# A helical minibinder against a Bacillota 8-oxo-dGTP diphosphatase

The starting design was a 70-residue minibinder that lay against an 8-oxo-dGTP diphosphatase from Bacillota mainly through its first helix, with support from its second.

Starting design: MLTAEELDDLYERAHKPILRELRRRRNPDISARLAELGAAYERFKAAGGRSPAEFEAFIRAQYRRLVLGQ

Target: MKLVAAAIIISHGKVLIAQRAQGLRLAGKWEFPGGKVEPGETPEECLKREIREELGIEIAVDGFFGESVYHYDIGPIRLLAYKASWTGGDLRLTEHEQIKWVKPEELDDYDFSPADLPFIEKLKKEAL

Here is the predicted structure of the unmutated complex.
């Protein structure tokens, strides 16, 4: 089972979402940014590394938000979501098709990867 | 021999620098080039029995074609 971490980066009442680039599995779907947890690193370490690489920013990981296990045709993934804050760096688009800051009530306007859907429902029910 | 999962992991890692370089060089039609890369990868994977050396050669060939226009 592939272990993946995702950052729910919150700033001014909005969350950061990212659209998968063309040429990848689930191209064009929206997700919370993050990546595969590598051997020997924690999910928190993974997120700091991945967010620096993908978005050019530093984050503080503020706490565990939730877990999603989804069975894709190629196999299951275990997605661990963490709340995070932007603490430094300059946000830039590097590895995604698009990135956007959205309010929780706007999340239904975006076609999310299936593994991220439980987090959408939870965010809509919880105050940021 | 690499499994399909191992190939997908390698491909996703290799996709990142290709995308970044297409942007750095300001290549035209980046999304279309990446879609072509994805299609080529699916054909490469479907042939089966791929080694790490074959994957590296595949990626290098795609980089030359899609980024360098060769």
């Amino acid at each position: 089972m592939k272990l993946v971490a995702a950052a729910i980066i919150i700033s001014h009442g909005k969350v950061l979402i990212a659209q998968r680039a063309q040429g990848l599995r689930l191209a064009g779907k929206w997700e919370f940014p993050g990546g595969k947890v590598e051997p020997g690193e924690t999910p928190e370490e993974c997120l700091k590394r991945e967010i620096r690489e993908e978005l050019g920013i530093e984050i503080a990981v503020d706490g565990f938000f939730g877990e999603s296990v989804y069975h894709y045709d190629i196999g299951p993934i275990r997605l661990l979501a963490y709340k995070a804050s932007w603490t430094g760096g300059d946000l830039r688009l590097t590895e995604h098709e698009q990135i956007k800051w959205v309010k929780p009530e706007e999340l239904d306007d975006y076609d999310f990867s299936p593994a991220d859907l439980p987090f959408i429902e939870k965010l809509k029910k919880e105050a940021l | 021999m690499l499994t399909a999962e191992e190939l997908d992991d390698l491909y996703e890692r290799a996709h990142k620098p290709i995308l970044r370089e297409l942007r750095r060089r300001r290549n035209p039609d980046i999304s279309a080039r990446l879609a072509e890369l994805g299609a080529a990868y699916e054909r490469f994977k479907a042939a089966g029995g791929r080694s790490p050396a074959e994957f590296e050669a595949f990626i290098r060939a795609q980089y030359r074609r899609l980024v360098l226009g060769q």

Along the first helix, D9 formed salt bridges with target K2 and K36, while Y11 and H15 hydrogen-bonded to the backbone of the target's Q22–L24 loop. Binder K16 paired with target E50 and E95, and binder L19 and R20 also met E95. Binder R23 reached the surrounding L93–H96 loop. From the second helix, S31 hydrogen-bonded to target E97 and L34 rested on target Q22.

All structures and effects described here were computed, and none was confirmed by experiment. Each variant was made from and compared with the current lead, the best design up to that point.

## Contacts with the target's loops

Changing Y to H at position 11, in the first helix, lowered predicted affinity. The tyrosine had lain against target G23 and hydrogen-bonded to its backbone, whereas histidine only grazed G23 and L24. The salt bridge from binder K16 to target E50 also disappeared. The smaller ring probably could not span the distance to the loop.

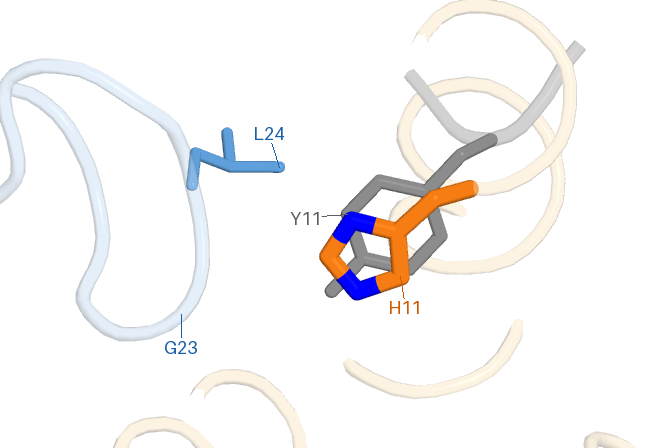
Y to H at position 11, with the old side chain in gray, the new one in orange, and target G23 and L24 in blue. The close-ups each come from a single predicted structure, whose polar contacts are dashed; the discussion ignores those that don't recur across predictions.

The variant with R to L at position 23, further along that helix, was predicted to bind much more weakly. Arginine had packed against target L93 and hydrogen-bonded to the backbone of T94 and H96. With leucine, the binder could not be placed reliably, perhaps because a hydrocarbon side chain cannot supply those bonds.

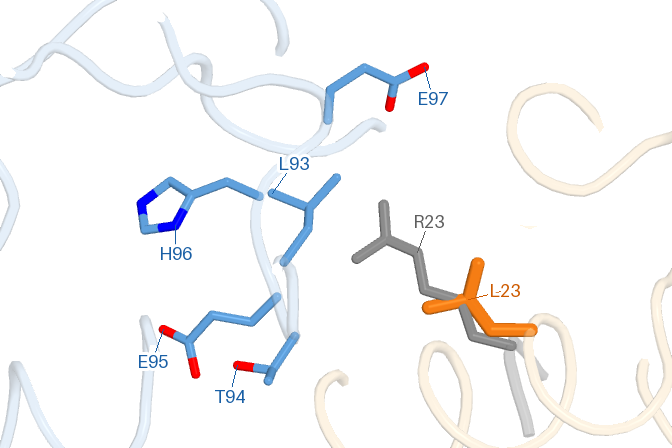
R to L at position 23, beside target residues L93 through E97.

Changing H to S at position 15, in the first helix, greatly weakened the modelled interaction. Histidine had combined a hydrogen bond to the backbone of target Q22 with packing against G23 and L24. No dependable binding mode emerged for serine, which can form hydrogen bonds but lacks the ring's reach and surface.

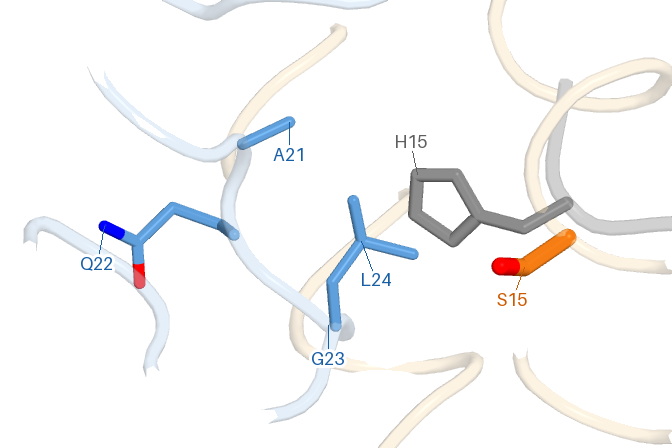
H to S at position 15, with target A21, Q22, G23 and L24.

In the second helix, L to Q at position 34 was predicted to diminish binding sharply. Leucine had rested on target Q22, and the glutamine variant gave no trustworthy complex. A nonpolar side chain may be needed here, either to cover Q22 or to support the binder's own helix packing.

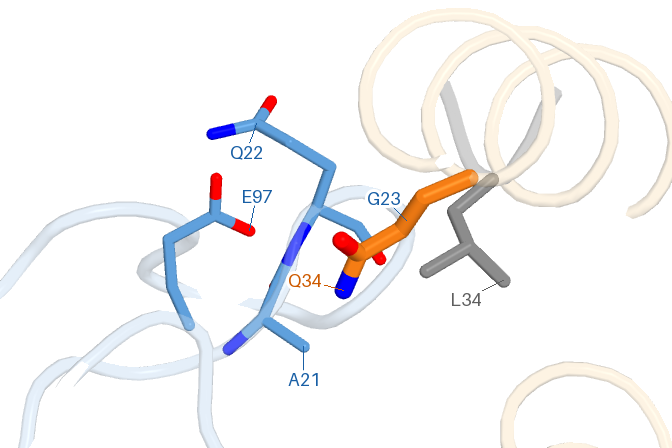
L to Q at position 34, overlaid on the earlier design's pose near target A21, Q22, G23 and E97.

## The first helix and the Q22–R25 loop

With D to N at position 8, early in the first helix, the design was predicted to bind more tightly and became the current lead. Aspartate had only brushed target I74, but asparagine packed against both I74 and R25. Binder Y11 and E12 also gained packing on target L24. A neutral amide may sit more easily than a charge beside nonpolar I74, letting the helix settle against the loop.

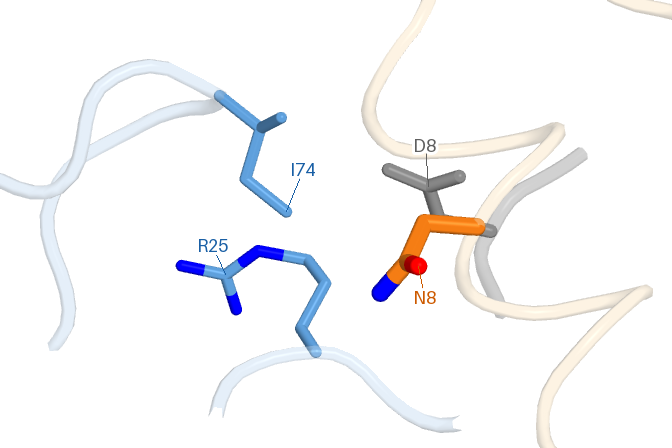
D to N at position 8, with target R25 and I74.

A variant combining Y to E at position 11 with L to Q at position 34 heavily underperformed the current lead in silico. Y11 had engaged target G23 and L24, and L34 had met Q22, but the new arrangement was too uncertain to interpret. Glutamine at 34 had already been damaging alone, so the glutamate's share could not be separated.

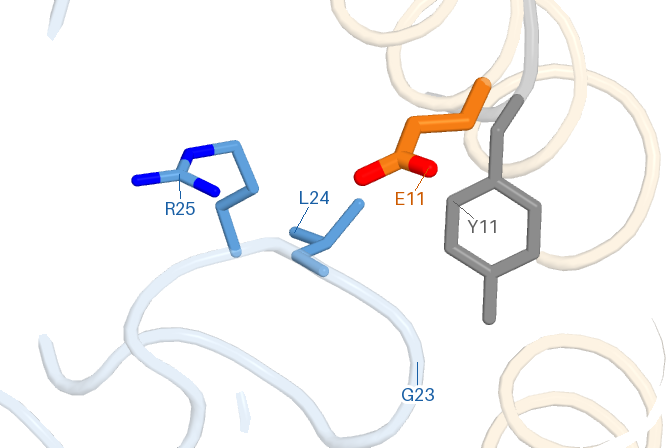
Y to E at position 11, with target G23, L24 and R25.

Predicted affinity was far lower after changing L to N at position 34. Leucine's packing on target Q22 again gave way to an unreliable complex. Two amides of different lengths had now fared similarly, suggesting that leucine's nonpolar character mattered.

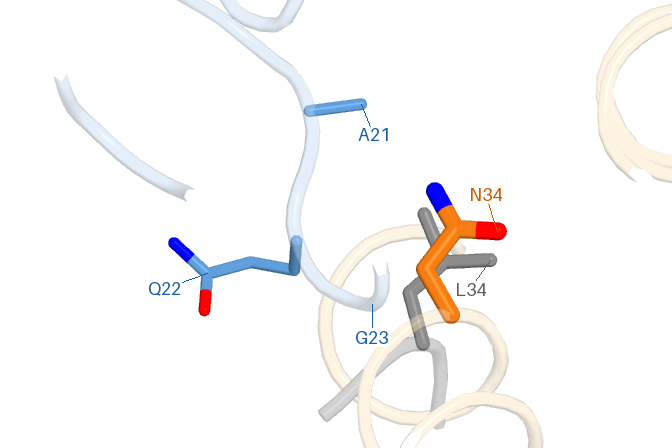
L to N at position 34, with target A21, Q22 and G23.

Together, N to Q at position 8 and Y to N at position 11 made the modelled interaction much weaker. Q8 kept the contact with target I74 but lost R25, while N11 retained none of tyrosine's hold on G23 and L24. The earlier histidine result pointed toward position 11, although either change could have contributed.

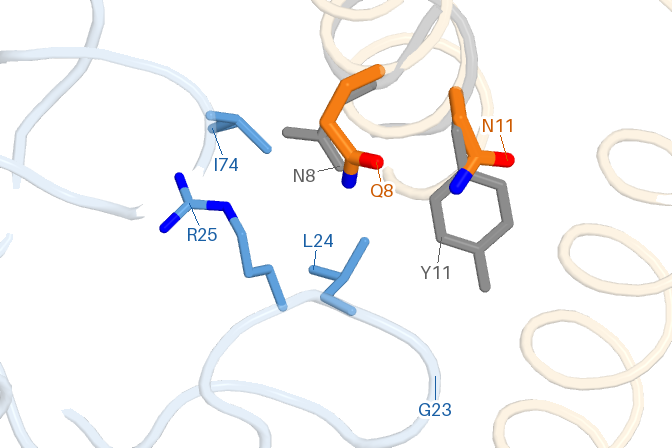
N to Q at position 8 and Y to N at position 11, with target G23, L24, R25 and I74.

Pairing E to Y at position 12 with E to A at position 54 left predicted affinity about the same, and neither was kept. Y12 still packed on target L24 but lacked glutamate's salt bridge to target R20. Binder N8 lost its packing and Y11 lost target L24, while binder K16 gained a possibly compensating salt bridge to target E53. Position 54, in the binder's third helix, made no lasting target contact in either form.

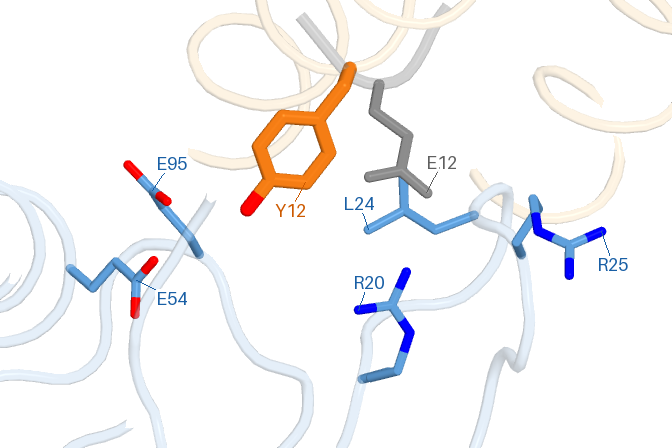
E to Y at position 12, with target R20, L24, R25, E54 and E95.

Changing A to P at position 4 was predicted to boost binding, and this variant became the current lead. Neither residue made a persistent contact with the target, so the contacts did not explain the gain. Proline is often accommodated in the opening turn of a helix and may have steadied the start of this one.

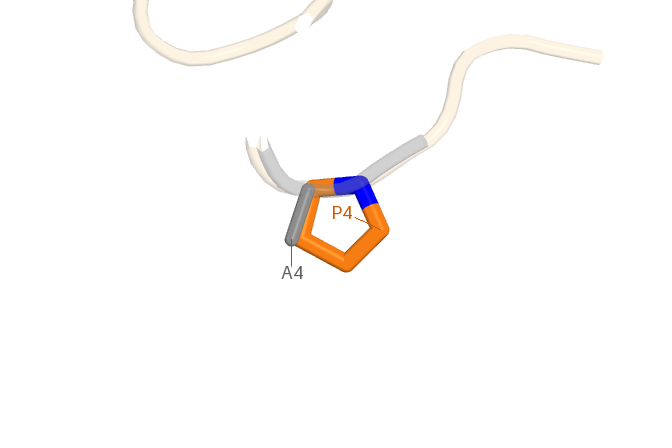
A to P at position 4, with no target residue near enough to be drawn.

The variant carrying Y to T at position 11 was predicted to bind far more weakly. Tyrosine had bonded to the backbone of target G23 and covered G23 and L24, whereas threonine yielded no convincing placement. A hydroxyl group was apparently insufficient without the long aromatic side chain that carried it.

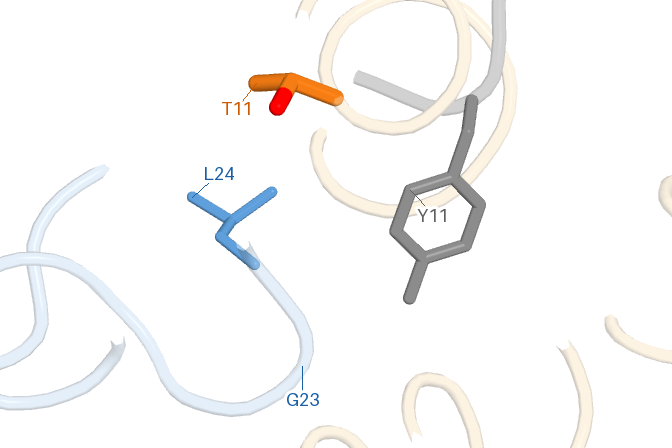
Y to T at position 11, overlaid on the earlier design's pose beside target G23 and L24.

## Around target Q22 and the L93–E97 segment

Changing R to N at position 23 lowered predicted affinity substantially. Asparagine made only glancing contact with target T94, in place of arginine's packing on L93 and backbone bonds to T94 and H96. Taken with the leucine variant, this suggested that the site needed both length and hydrogen-bond donors.

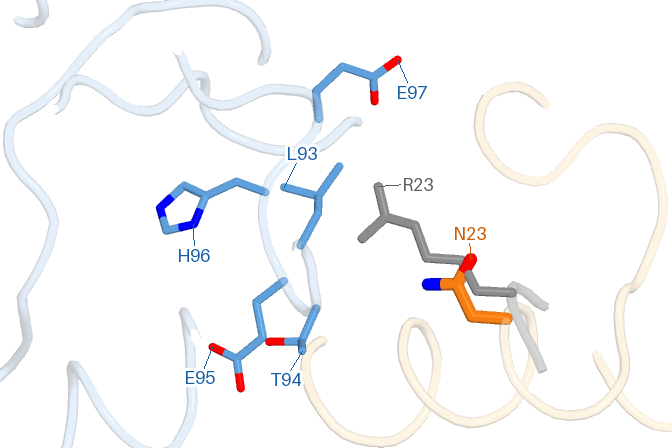
R to N at position 23, beside target residues L93 through E97.

With S to R at position 31, in the second helix, the design performed on a par with the current lead in silico, and serine stayed. Its hydrogen bond to target E97 had been replaced in the variant by a salt bridge and by packing on Q22 and E97. The cost of ordering a flexible side chain may have offset these contacts.

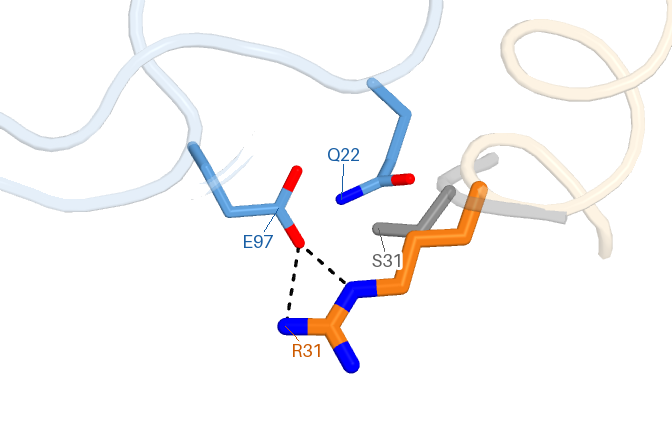
S to R at position 31, with target Q22 and E97.

Changing H to F at position 15 was predicted to diminish binding greatly. The complex could no longer be modelled with confidence. Phenylalanine offered a ring for target G23 and L24 but no polar atom to bond with the Q22 backbone, and its extra bulk may also have fitted poorly.

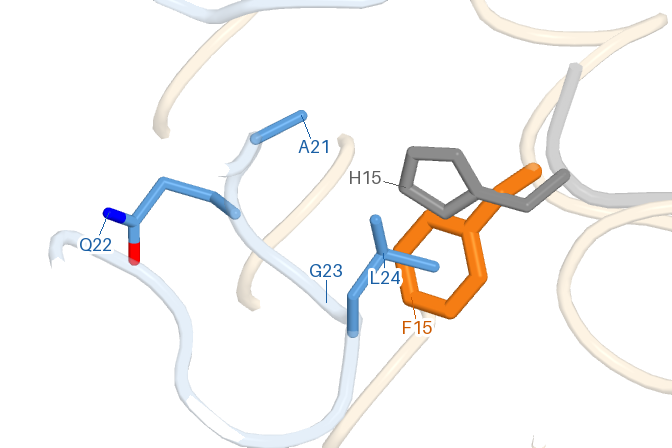
H to F at position 15, overlaid on the earlier design's pose beside target A21 through L24.

## Charged patches and the neighbouring loop

The modelled interaction was essentially unchanged by E to R at position 5, near the start of the first helix, and the change was not retained. Glutamate had skimmed target K2 and I74, whereas arginine packed on K2 and G75 and hydrogen-bonded to the backbone of G75 and P76. Placing a positive charge near K2 may have cancelled any benefit.

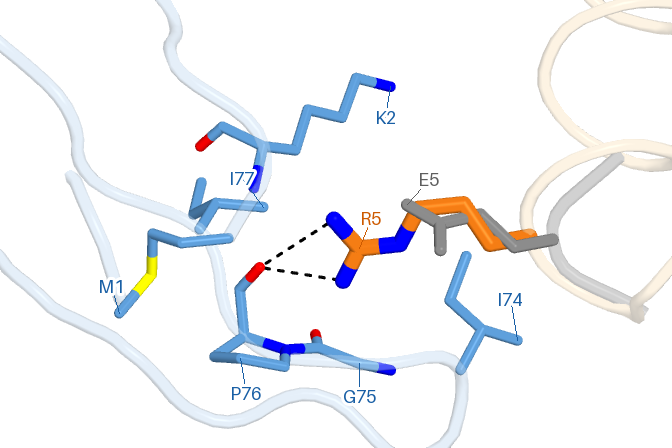
E to R at position 5, with target M1, K2 and I74 through I77.

Combining S to R at position 31 with G to I at position 49 gave similar predicted affinity, so the current lead stood. R31 again paired with target E97 and lay against Q22 and E97. Position 49, in a binder loop, had no stable target contact before or after.

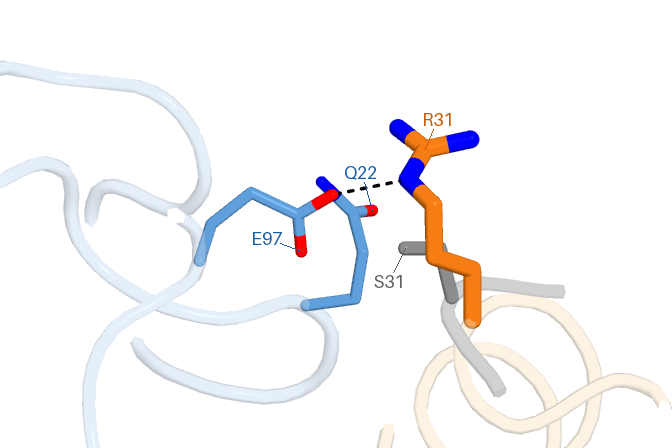
S to R at position 31, shown beside target Q22 and E97.

The variant with R to K at position 13 and N to A at position 27 outperformed the current lead in silico and replaced it. In the first helix, R13 had sat near the like charge of target K36, while K13 formed a salt bridge with target E38. Binder E5 also gained packing on target K2. Exchanging repulsion for attraction was a plausible explanation, but the loop change at 27, though it made no steady target contact, could not be ruled out as a contributor.

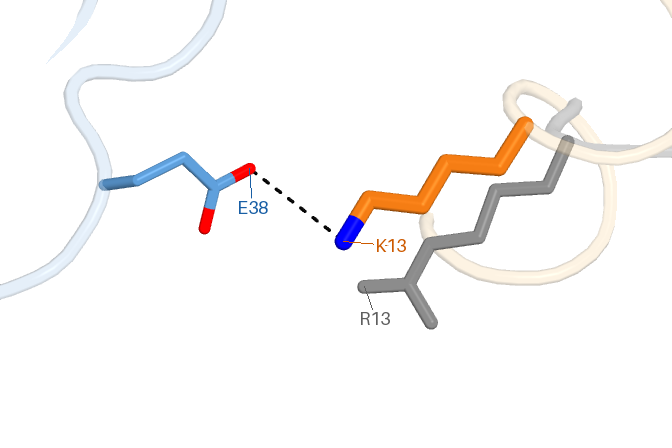
R to K at position 13, with target E38.

After changing H to Y at position 15, the modelled interaction became far weaker. Histidine had bonded to the backbone of target Q22 and packed on L24, but tyrosine left the binder's position uncertain. Alongside serine and phenylalanine, this implied a need for a compact ring with a well-placed polar atom.

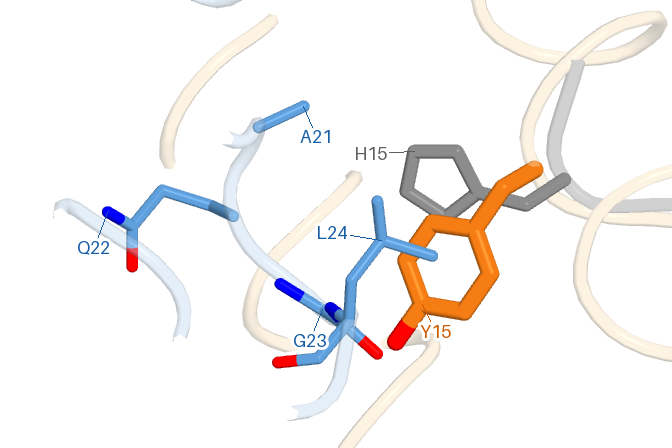
H to Y at position 15, overlaid on the earlier design's pose beside target A21 through L24.

With E to A at position 12, the design was predicted to bind more weakly. Alanine lost the salt bridge to target R20 and scarcely reached L24. Binder E5, N8 and Y11 also lost packing on target K2, I74 and L24, respectively, despite new contacts from H15 to target G23 and from K16 to target E53. Since tyrosine had been tolerated here in a paired change, covering L24 may have mattered more than charge.

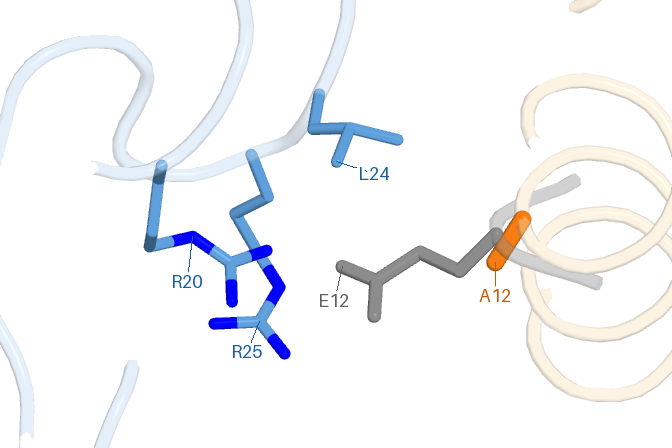
E to A at position 12, with target R20, L24 and R25.

## The interface as a whole

The best design carried A to P at position 4, D to N at position 8, R to K at position 13 and N to A at position 27. It was predicted to bind much more tightly than the starting design, with a confidently modelled interface.

Final design: MLTPEELNDLYEKAHKPILRELRRRRAPDISARLAELGAAYERFKAAGGRSPAEFEAFIRAQYRRLVLGQ

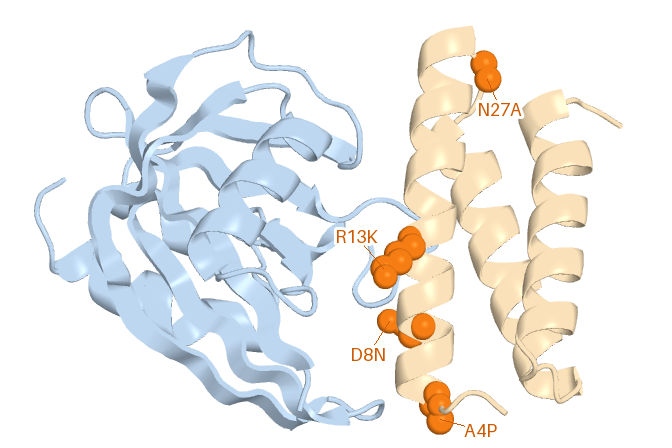
The final complex, with the target in pale blue, the binder in pale orange and the side chains that differ from the start as orange spheres.

The predictions favored a binder that held two target loops with closely matched side chains. The loop around target G23 called for a long aromatic hydrogen-bonder at binder position 11 (tyrosine), a compact polar ring at 15 (histidine) and a nonpolar residue at 34 (leucine). The target's L93–H96 loop called for the reach and donors of arginine at 23. Binder D9, K16, L19 and R20 met charged target residues in both the starting and final designs, but were never varied.

Around this core, the predictions favored neutral asparagine at 8, a side chain at 12 large enough to cover target L24, proline at 4, and lysine at 13 together with alanine at 27. Extra arginine contacts at 5 or 31 brought no clear advantage. The changes to avoid were trimming position 12 to alanine, shortening 11 or 23, making 34 polar, and replacing H15 with either a small side chain or a larger ring.